# Mutating a minibinder against a ChsH2 zinc ribbon protein

The starting design is a helical minibinder of 93 residues. It rests its second and third helices on the strands and loops of its target, a ChsH2 rubredoxin-like zinc ribbon domain-containing protein from Hyphomicrobiales.

Target: MTPGIPLSRCTGCGTGFFPHRLICPRCGEASWQTDRVEAGVVEQMTTVRYAAGRDRWEPRYIACVRTSEGQVINAGLEEPLPEQTAVRLFDRDGCPIARRALG

Starting design: HNYLERNRKILILLISIIIGMPIESEDYIYDLADFFLKFVYKQGLDLSDEYDLIYVIRNIIIKAKLVFEIPDIDEDEIIESAIKEAKEFLKNN

Predicted complex (target, then binder):
Amino acid sequence: MTPGIPLSRCTGCGTGFFPHRLICPRCGEASWQTDRVEAGVVEQMTTVRYAAGRDRWEPRYIACVRTSEGQVINAGLEEPLPEQTAVRLFDRDGCPIARRALG
Amino acid sequence: HNYLERNRKILILLISIIIGMPIESEDYIYDLADFFLKFVYKQGLDLSDEYDLIYVIRNIIIKAKLVFEIPDIDEDEIIESAIKEAKEFLKNN
Repeated sequence: MTPGIPLSRCTGCGTGFFPHRLICPRCGEASWQTDRVEAGVVEQMTTVRYAAGRDRWEPRYIACVRTSEGQVINAGLEEPLPEQTAVRLFDRDGCPIARRALG
Repeated sequence: HNYLERNRKILILLISIIIGMPIESEDYIYDLADFFLKFVYKQGLDLSDEYDLIYVIRNIIIKAKLVFEIPDIDEDEIIESAIKEAKEFLKNN
């Protein structure tokens, strides 16, 4: 698991996305640069009810995270985190993971 | 008339295709659909626009990997199938 996630930033208007988009919806350019982003804030959290078997239930946690550069991305959480919790972002095989920042 | 209901149905369809699990346990589908419905709304995404649709599909794939241990299969094939089914749904609704 690697610190930071790769945002694709449109070179025409500066809008960033994760995952990558083929054409920028804001300005129509198809020219991108990659910016790694390591921090954000939880804006929305959801517990997903995942049943692994008939008598087994375990929660999974997912979130919308606003990155320090202002983009909203989807990330997994290892624990439920309240809205507005500061997080660090990690890349696990192309999947963003957010963890509570420092403590 | 009701983009909220249409979008919810499209999202349920996409999640079902991408995850590929039996219908017998649907709680996670509705949890994910509600999450992505809010995501689509907050991001101003139009699921009838192919570029927005592809972006949402890729976000669902990422969440599926985070939530489930889905076998590593051809994601391009899943994306193509999901686009096809969503476009067919939109044509009929």

Helix 2 runs along the target's Gln44 to Arg49, while helix 3 reaches from the target's Phe17 to Arg21 stretch across to Cys95. Both meet at the target's Asn74. Every structure and binding outcome here comes from computation, with nothing measured. Each new design is made from the running best and compared with it.

## Y55M + N59F

In helix 3, the binder's Tyr55 lies against the target's Phe17, Phe18, Pro19 and Arg21 and hydrogen-bonds to the Phe18 backbone. The binder's Asn59 hydrogen-bonds to the target's Asn74. Does the Y55M + N59F variant still hold onto the target as well as before?

No, it is predicted to hold on less well, and no reliable bound structure emerges. Both hydrogen-bonding groups are gone, which may matter, but the mutations can't be judged separately.

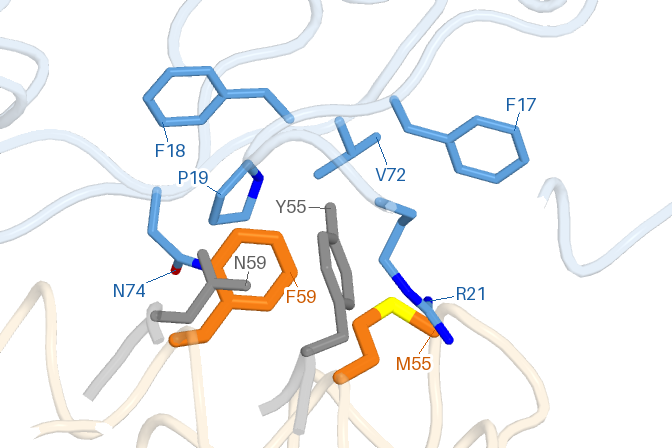
Y55M + N59F near the target's Phe17, Phe18, Pro19, Arg21 and Asn74, with old side chains in gray, new ones in orange and target residues in blue. Only one of the repeated predictions is pictured each time, with dashes for its possible hydrogen bonds; the description keeps to bonds found in a majority of the models.

## F39N

The binder's Phe39, in helix 2, rests on the target's Asn74. With F39N, does the binder become less sticky?

Yes, less sticky by prediction, and its placement becomes uncertain. A small amide probably can't cover the surface that the ring did.

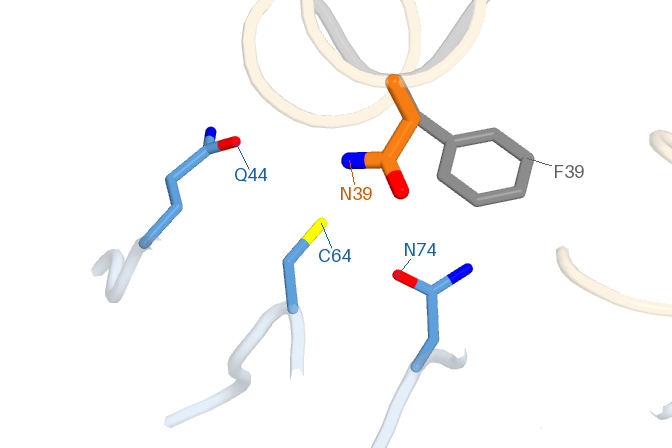
F39N beside the target's Gln44, Cys64 and Asn74.

## Y51F

The binder's Tyr51, in helix 3, touches the target's Ile23 and hydrogen-bonds to Arg21 through its own backbone. What's the likely effect of Y51F?

Likely no real change in predicted binding. Phe51 keeps the Ile23 contact, though the backbone bond drops out. The hydroxyl seems dispensable, and the starting design remains the running best.

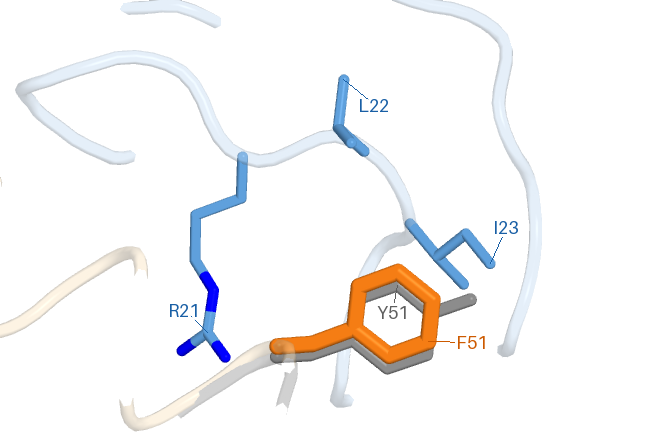
Y51F beside the target's Arg21, Leu22 and Ile23.

## F39M

This mutation replaces the binder's Phe39, over the target's Asn74, with a flexible nonpolar chain. Does the variant hold on as well as before?

No, the modelled grip is weaker, with no dependable pose. Since asparagine also falls short, the ring's flat, rigid shape may matter beyond its greasiness.

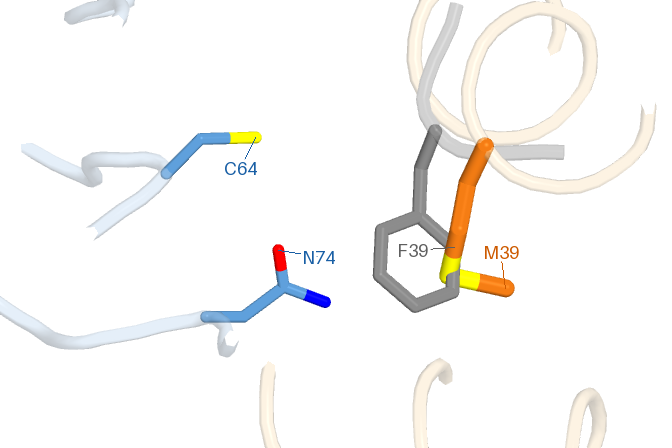
F39M beside the target's Cys64 and Asn74.

## R58K + L66P

In helix 3, the binder's Arg58 hydrogen-bonds to the backbone of the target's His20, and its Leu66 touches the target's Cys95 and Ile97. Does R58K + L66P make the binder less sticky?

No, it is predicted to be about equally sticky, so the running best stands. Lys58 leans on the target's Pro19, and Pro66 keeps only Cys95. Either the lost contacts contribute little or the changes offset each other.

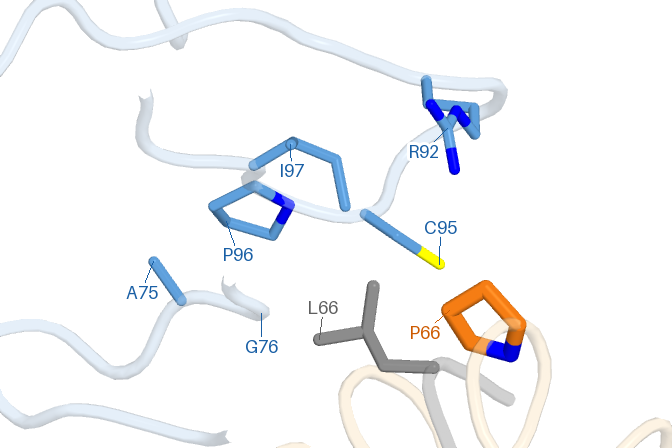
L66P near the target's Arg92, Cys95, Pro96 and Ile97.

## D31Q + F39Q

The binder's Asp31, in helix 2, touches the target's Val48 and Arg49, forming both a salt bridge and a hydrogen bond to the backbone of that arginine. The binder's Phe39 covers the target's Asn74. What's the likely effect of D31Q + F39Q?

Likely a loss in binding, and the prediction can't place the binder with confidence. Removing the ring has already hurt on its own, so this says little about the lost charge.

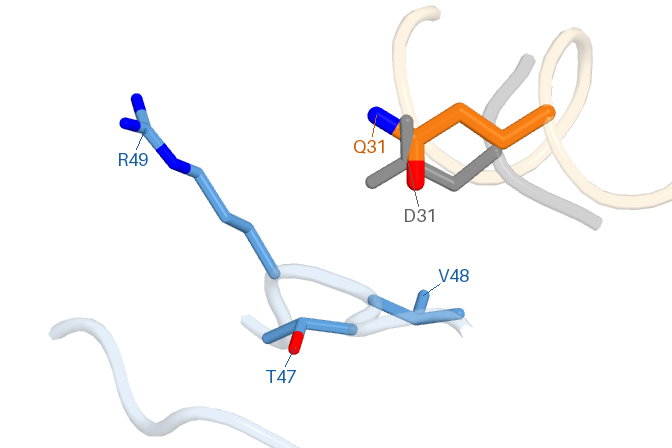
D31Q beside the target's Thr47, Val48 and Arg49.

## F68V

The binder's Phe68, at the end of helix 3, sits against the target's Tyr50. Does the F68V variant hold on as well as before?

Yes, about as well in the model, leaving the running best unchanged. Val68 still reaches Tyr50, and the binder's Tyr28 now touches it too. A smaller nonpolar group appears sufficient.

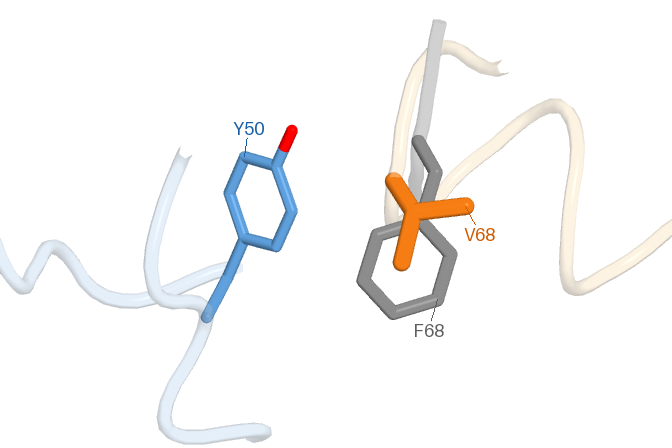
F68V beside the target's Tyr50.

## D31S

Here only the binder's Asp31 changes, the residue that touches the target's Val48 and pairs with Arg49. Does D31S make the binder less sticky?

Yes, it is expected to be less sticky, and no clear binding position emerges. Serine is shorter and uncharged, which suggests that the Arg49 pairing helps seat this version of the binder.

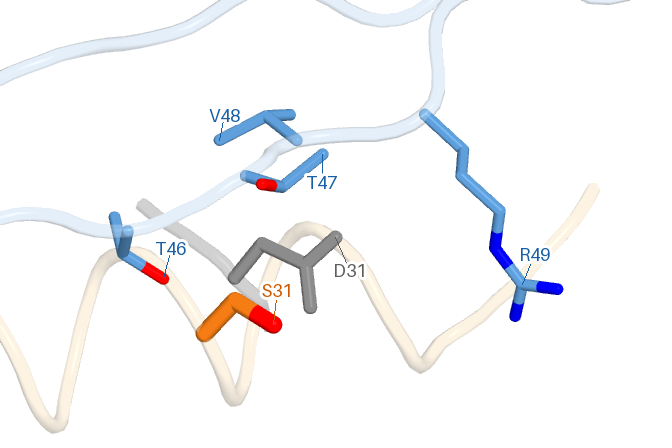
D31S beside the target's Thr46, Thr47, Val48 and Arg49.

## Y55N + N59Q

The binder's Tyr55 covers the target's Phe17, Phe18, Pro19 and Arg21, and its Asn59 bonds to the target's Asn74. What's the likely effect of Y55N + N59Q?

Likely a loss in predicted binding, with the pose left in doubt. Both replacements can hydrogen-bond, so polarity alone seems insufficient. The tyrosine's broad ring, the asparagine's exact reach, or both may be needed.

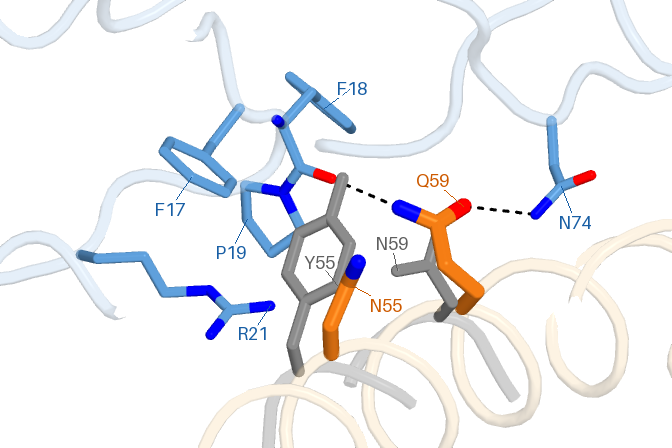
Y55N + N59Q near the target's Phe17, Phe18, Pro19, Arg21 and Asn74.

## L66E

This mutation puts an acid in place of the binder's Leu66, which touches the target's Cys95 and Ile97. Does the variant hold on as well as before?

Yes, and it is predicted to hold on far better, making it the running best. Glu66 touches the same residues, while the binder's Lys63 loses its bonds to the target's backbone, so the contacts don't explain the gain. Attraction to the target's nearby Arg92 is one possibility.

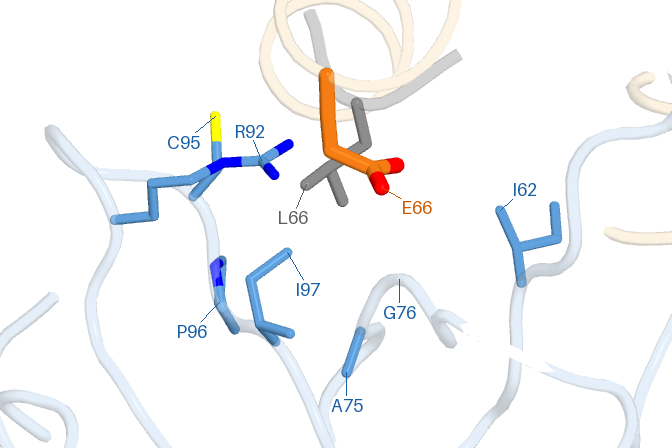
L66E near the target's Arg92, Cys95, Pro96 and Ile97.

## Y28L + F36A

In helix 2, the binder's Tyr28 grazes the target's Val48 and Arg49, and its Phe36 only brushes the target's Asn74. Does Y28L + F36A make the binder less sticky?

Yes, far less sticky by prediction. Leu28 stays at the fringe and Ala36 makes no lasting contact, while the binder's Phe35 loses its hold on the target's Gln44. The old rings may help support helix 2, though neither mutation can be singled out.

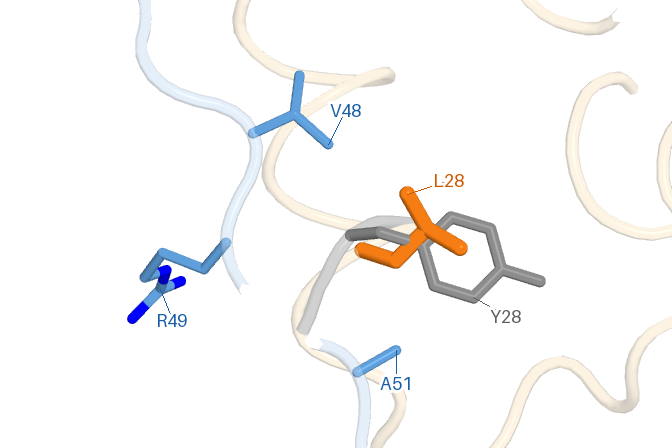
Y28L beside the target's Val48, Arg49 and Ala51.

## E66P

The binder's Glu66 lies against the target's Cys95 and Ile97. What's the likely effect of E66P?

Likely a large loss in computed binding. Pro66 keeps only Cys95. Proline made little difference when it replaced leucine alongside R58K, so this drop probably reflects giving up glutamate's advantage more than any strain on the helix.

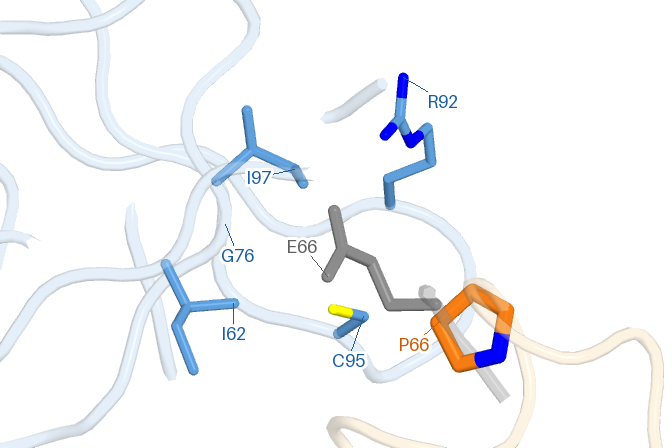
E66P near the target's Arg92, Cys95 and Ile97.

## F35S + F39E

The binder's Phe35, in helix 2, spans the target's Gln44, Thr46, Ile62, Ala63, Cys64 and Asn74. In the running best, its Phe39 covers the target's Cys64, Val72 and Asn74. Does the F35S + F39E variant hold on as well as before?

No, it is predicted to hold on far less well, and has no trustworthy pose. Removing both rings probably hollows out the middle of the interface, though each mutation's share is unknown.

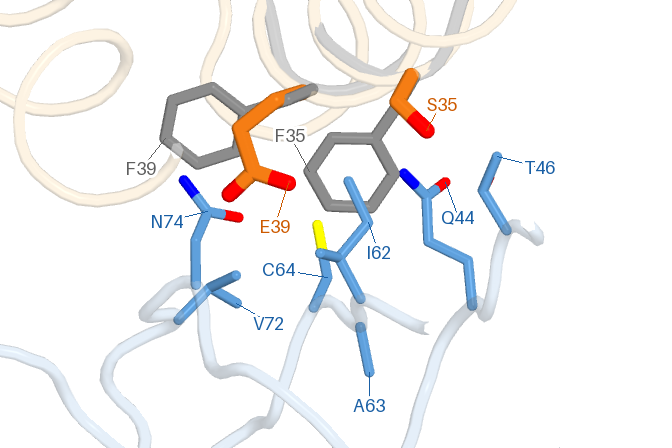
F35S + F39E laid onto the earlier design's pose, near the target's Gln44, Thr46, Ile62, Cys64, Val72 and Asn74.

## Y28E + F35H

The binder's Tyr28 skims the target's Val48 and Arg49, while its Phe35 sits on the strand surface around the target's Gln44, Thr46 and Asn74. Does Y28E + F35H make the binder less sticky?

No, it is predicted to become stickier, and this is now the running best. His35 keeps much of the packing and adds side-chain hydrogen bonds to the target's Gln44, Thr46 and Asn74. Glu28 meets the target's Tyr50 and bonds to the Ala51 backbone. A polar ring plausibly suits this partly polar patch, but either mutation could drive the gain.

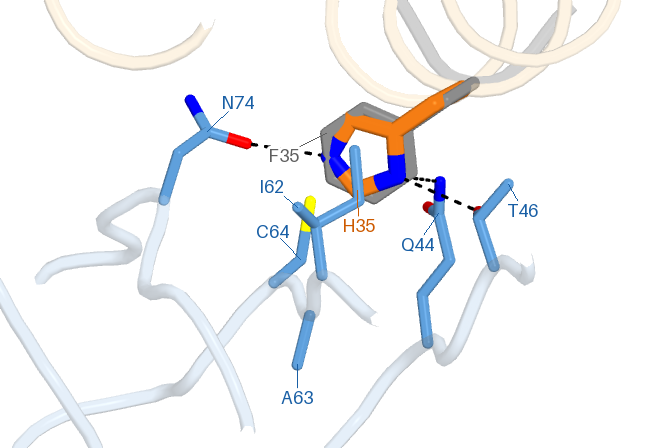
F35H among the target's Gln44, Thr46, Ile62, Ala63, Cys64 and Asn74.

## D31E

The binder's Asp31 still touches the target's Val48 and bonds to both the side chain and backbone of Arg49. What's the likely effect of lengthening it with D31E?

Likely a loss in predicted binding. Glu31 makes the same contacts, so they offer no explanation. The longer, more flexible chain may be harder to hold in place.

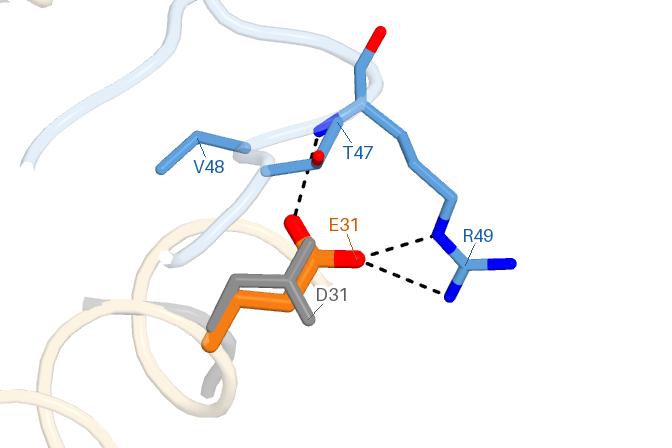
D31E beside the target's Thr47, Val48 and Arg49.

## K63I

The binder's Lys63, in helix 3, rests on the target's Asn74 and hydrogen-bonds to the backbone of Pro96. Does the K63I variant hold on as well as before?

Yes, and even better in the model, so it becomes the running best. Ile63 fits against the target's Ile62, Asn74 and Ala75, where a compact nonpolar group is probably easier to bury than a charge. Elsewhere, the binder's Lys42 gains a salt bridge with the target's Glu43, while its Asp31 lets go of Val48 and Arg49.

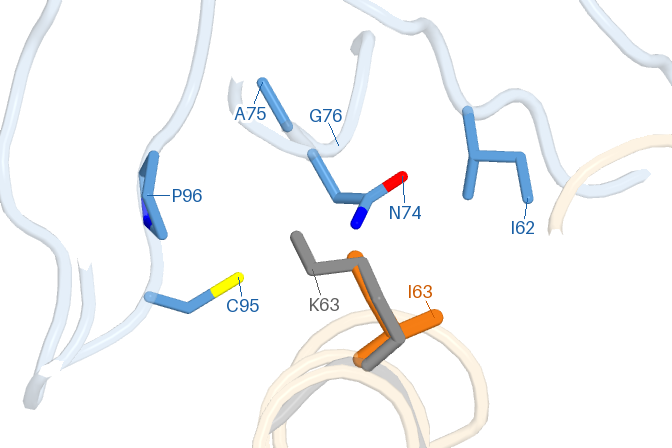
K63I near the target's Ile62, Asn74, Ala75 and Pro96.

## The overall best design

The best design carries Y28E + F35H + K63I + L66E. It is predicted to bind far better than the start, and its interface is modelled with confidence.

Final design: HNYLERNRKILILLISIIIGMPIESEDEIYDLADHFLKFVYKQGLDLSDEYDLIYVIRNIIIIAKEVFEIPDIDEDEIIESAIKEAKEFLKNN

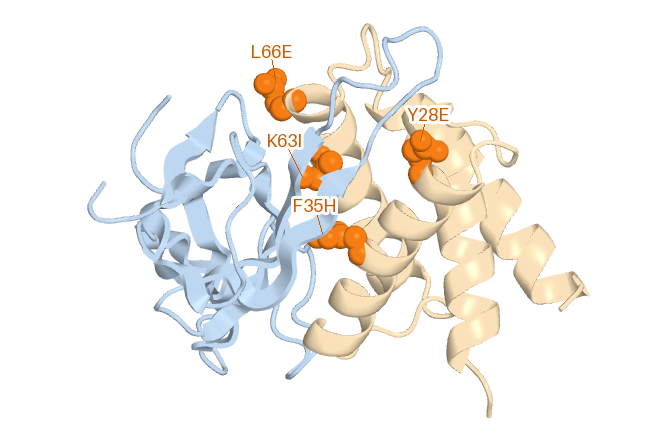
The final complex, with the target in pale blue, the binder in pale orange and side chains that differ from the start as orange spheres.

## What this target wants from a binder

On helix 2, the predictions favor rings over the target's central strands: phenylalanine at binder position 39 and a ring at 35. Histidine there both packs and hydrogen-bonds, though it was only tested together with Glu28, which ends up against the target's Arg49.

On helix 3, they favor keeping Tyr55 and Asn59 as a pair, facing the target's Phe18 region and Asn74. Position 63 does better with nonpolar isoleucine than with lysine. Glutamate at 66 brings the largest predicted gain, and in the final model it forms a salt bridge with the target's Arg92, despite lying near the like-charged Asp93. Binder positions 51 and 68 tolerate the nonpolar swaps tried.

The predictions argue against removing the ring at 39, trimming Tyr28 and Phe36 together, or trading Glu66 for proline. They also prefer aspartate at 31 to serine or glutamate, although its Arg49 pairing is absent from the final model.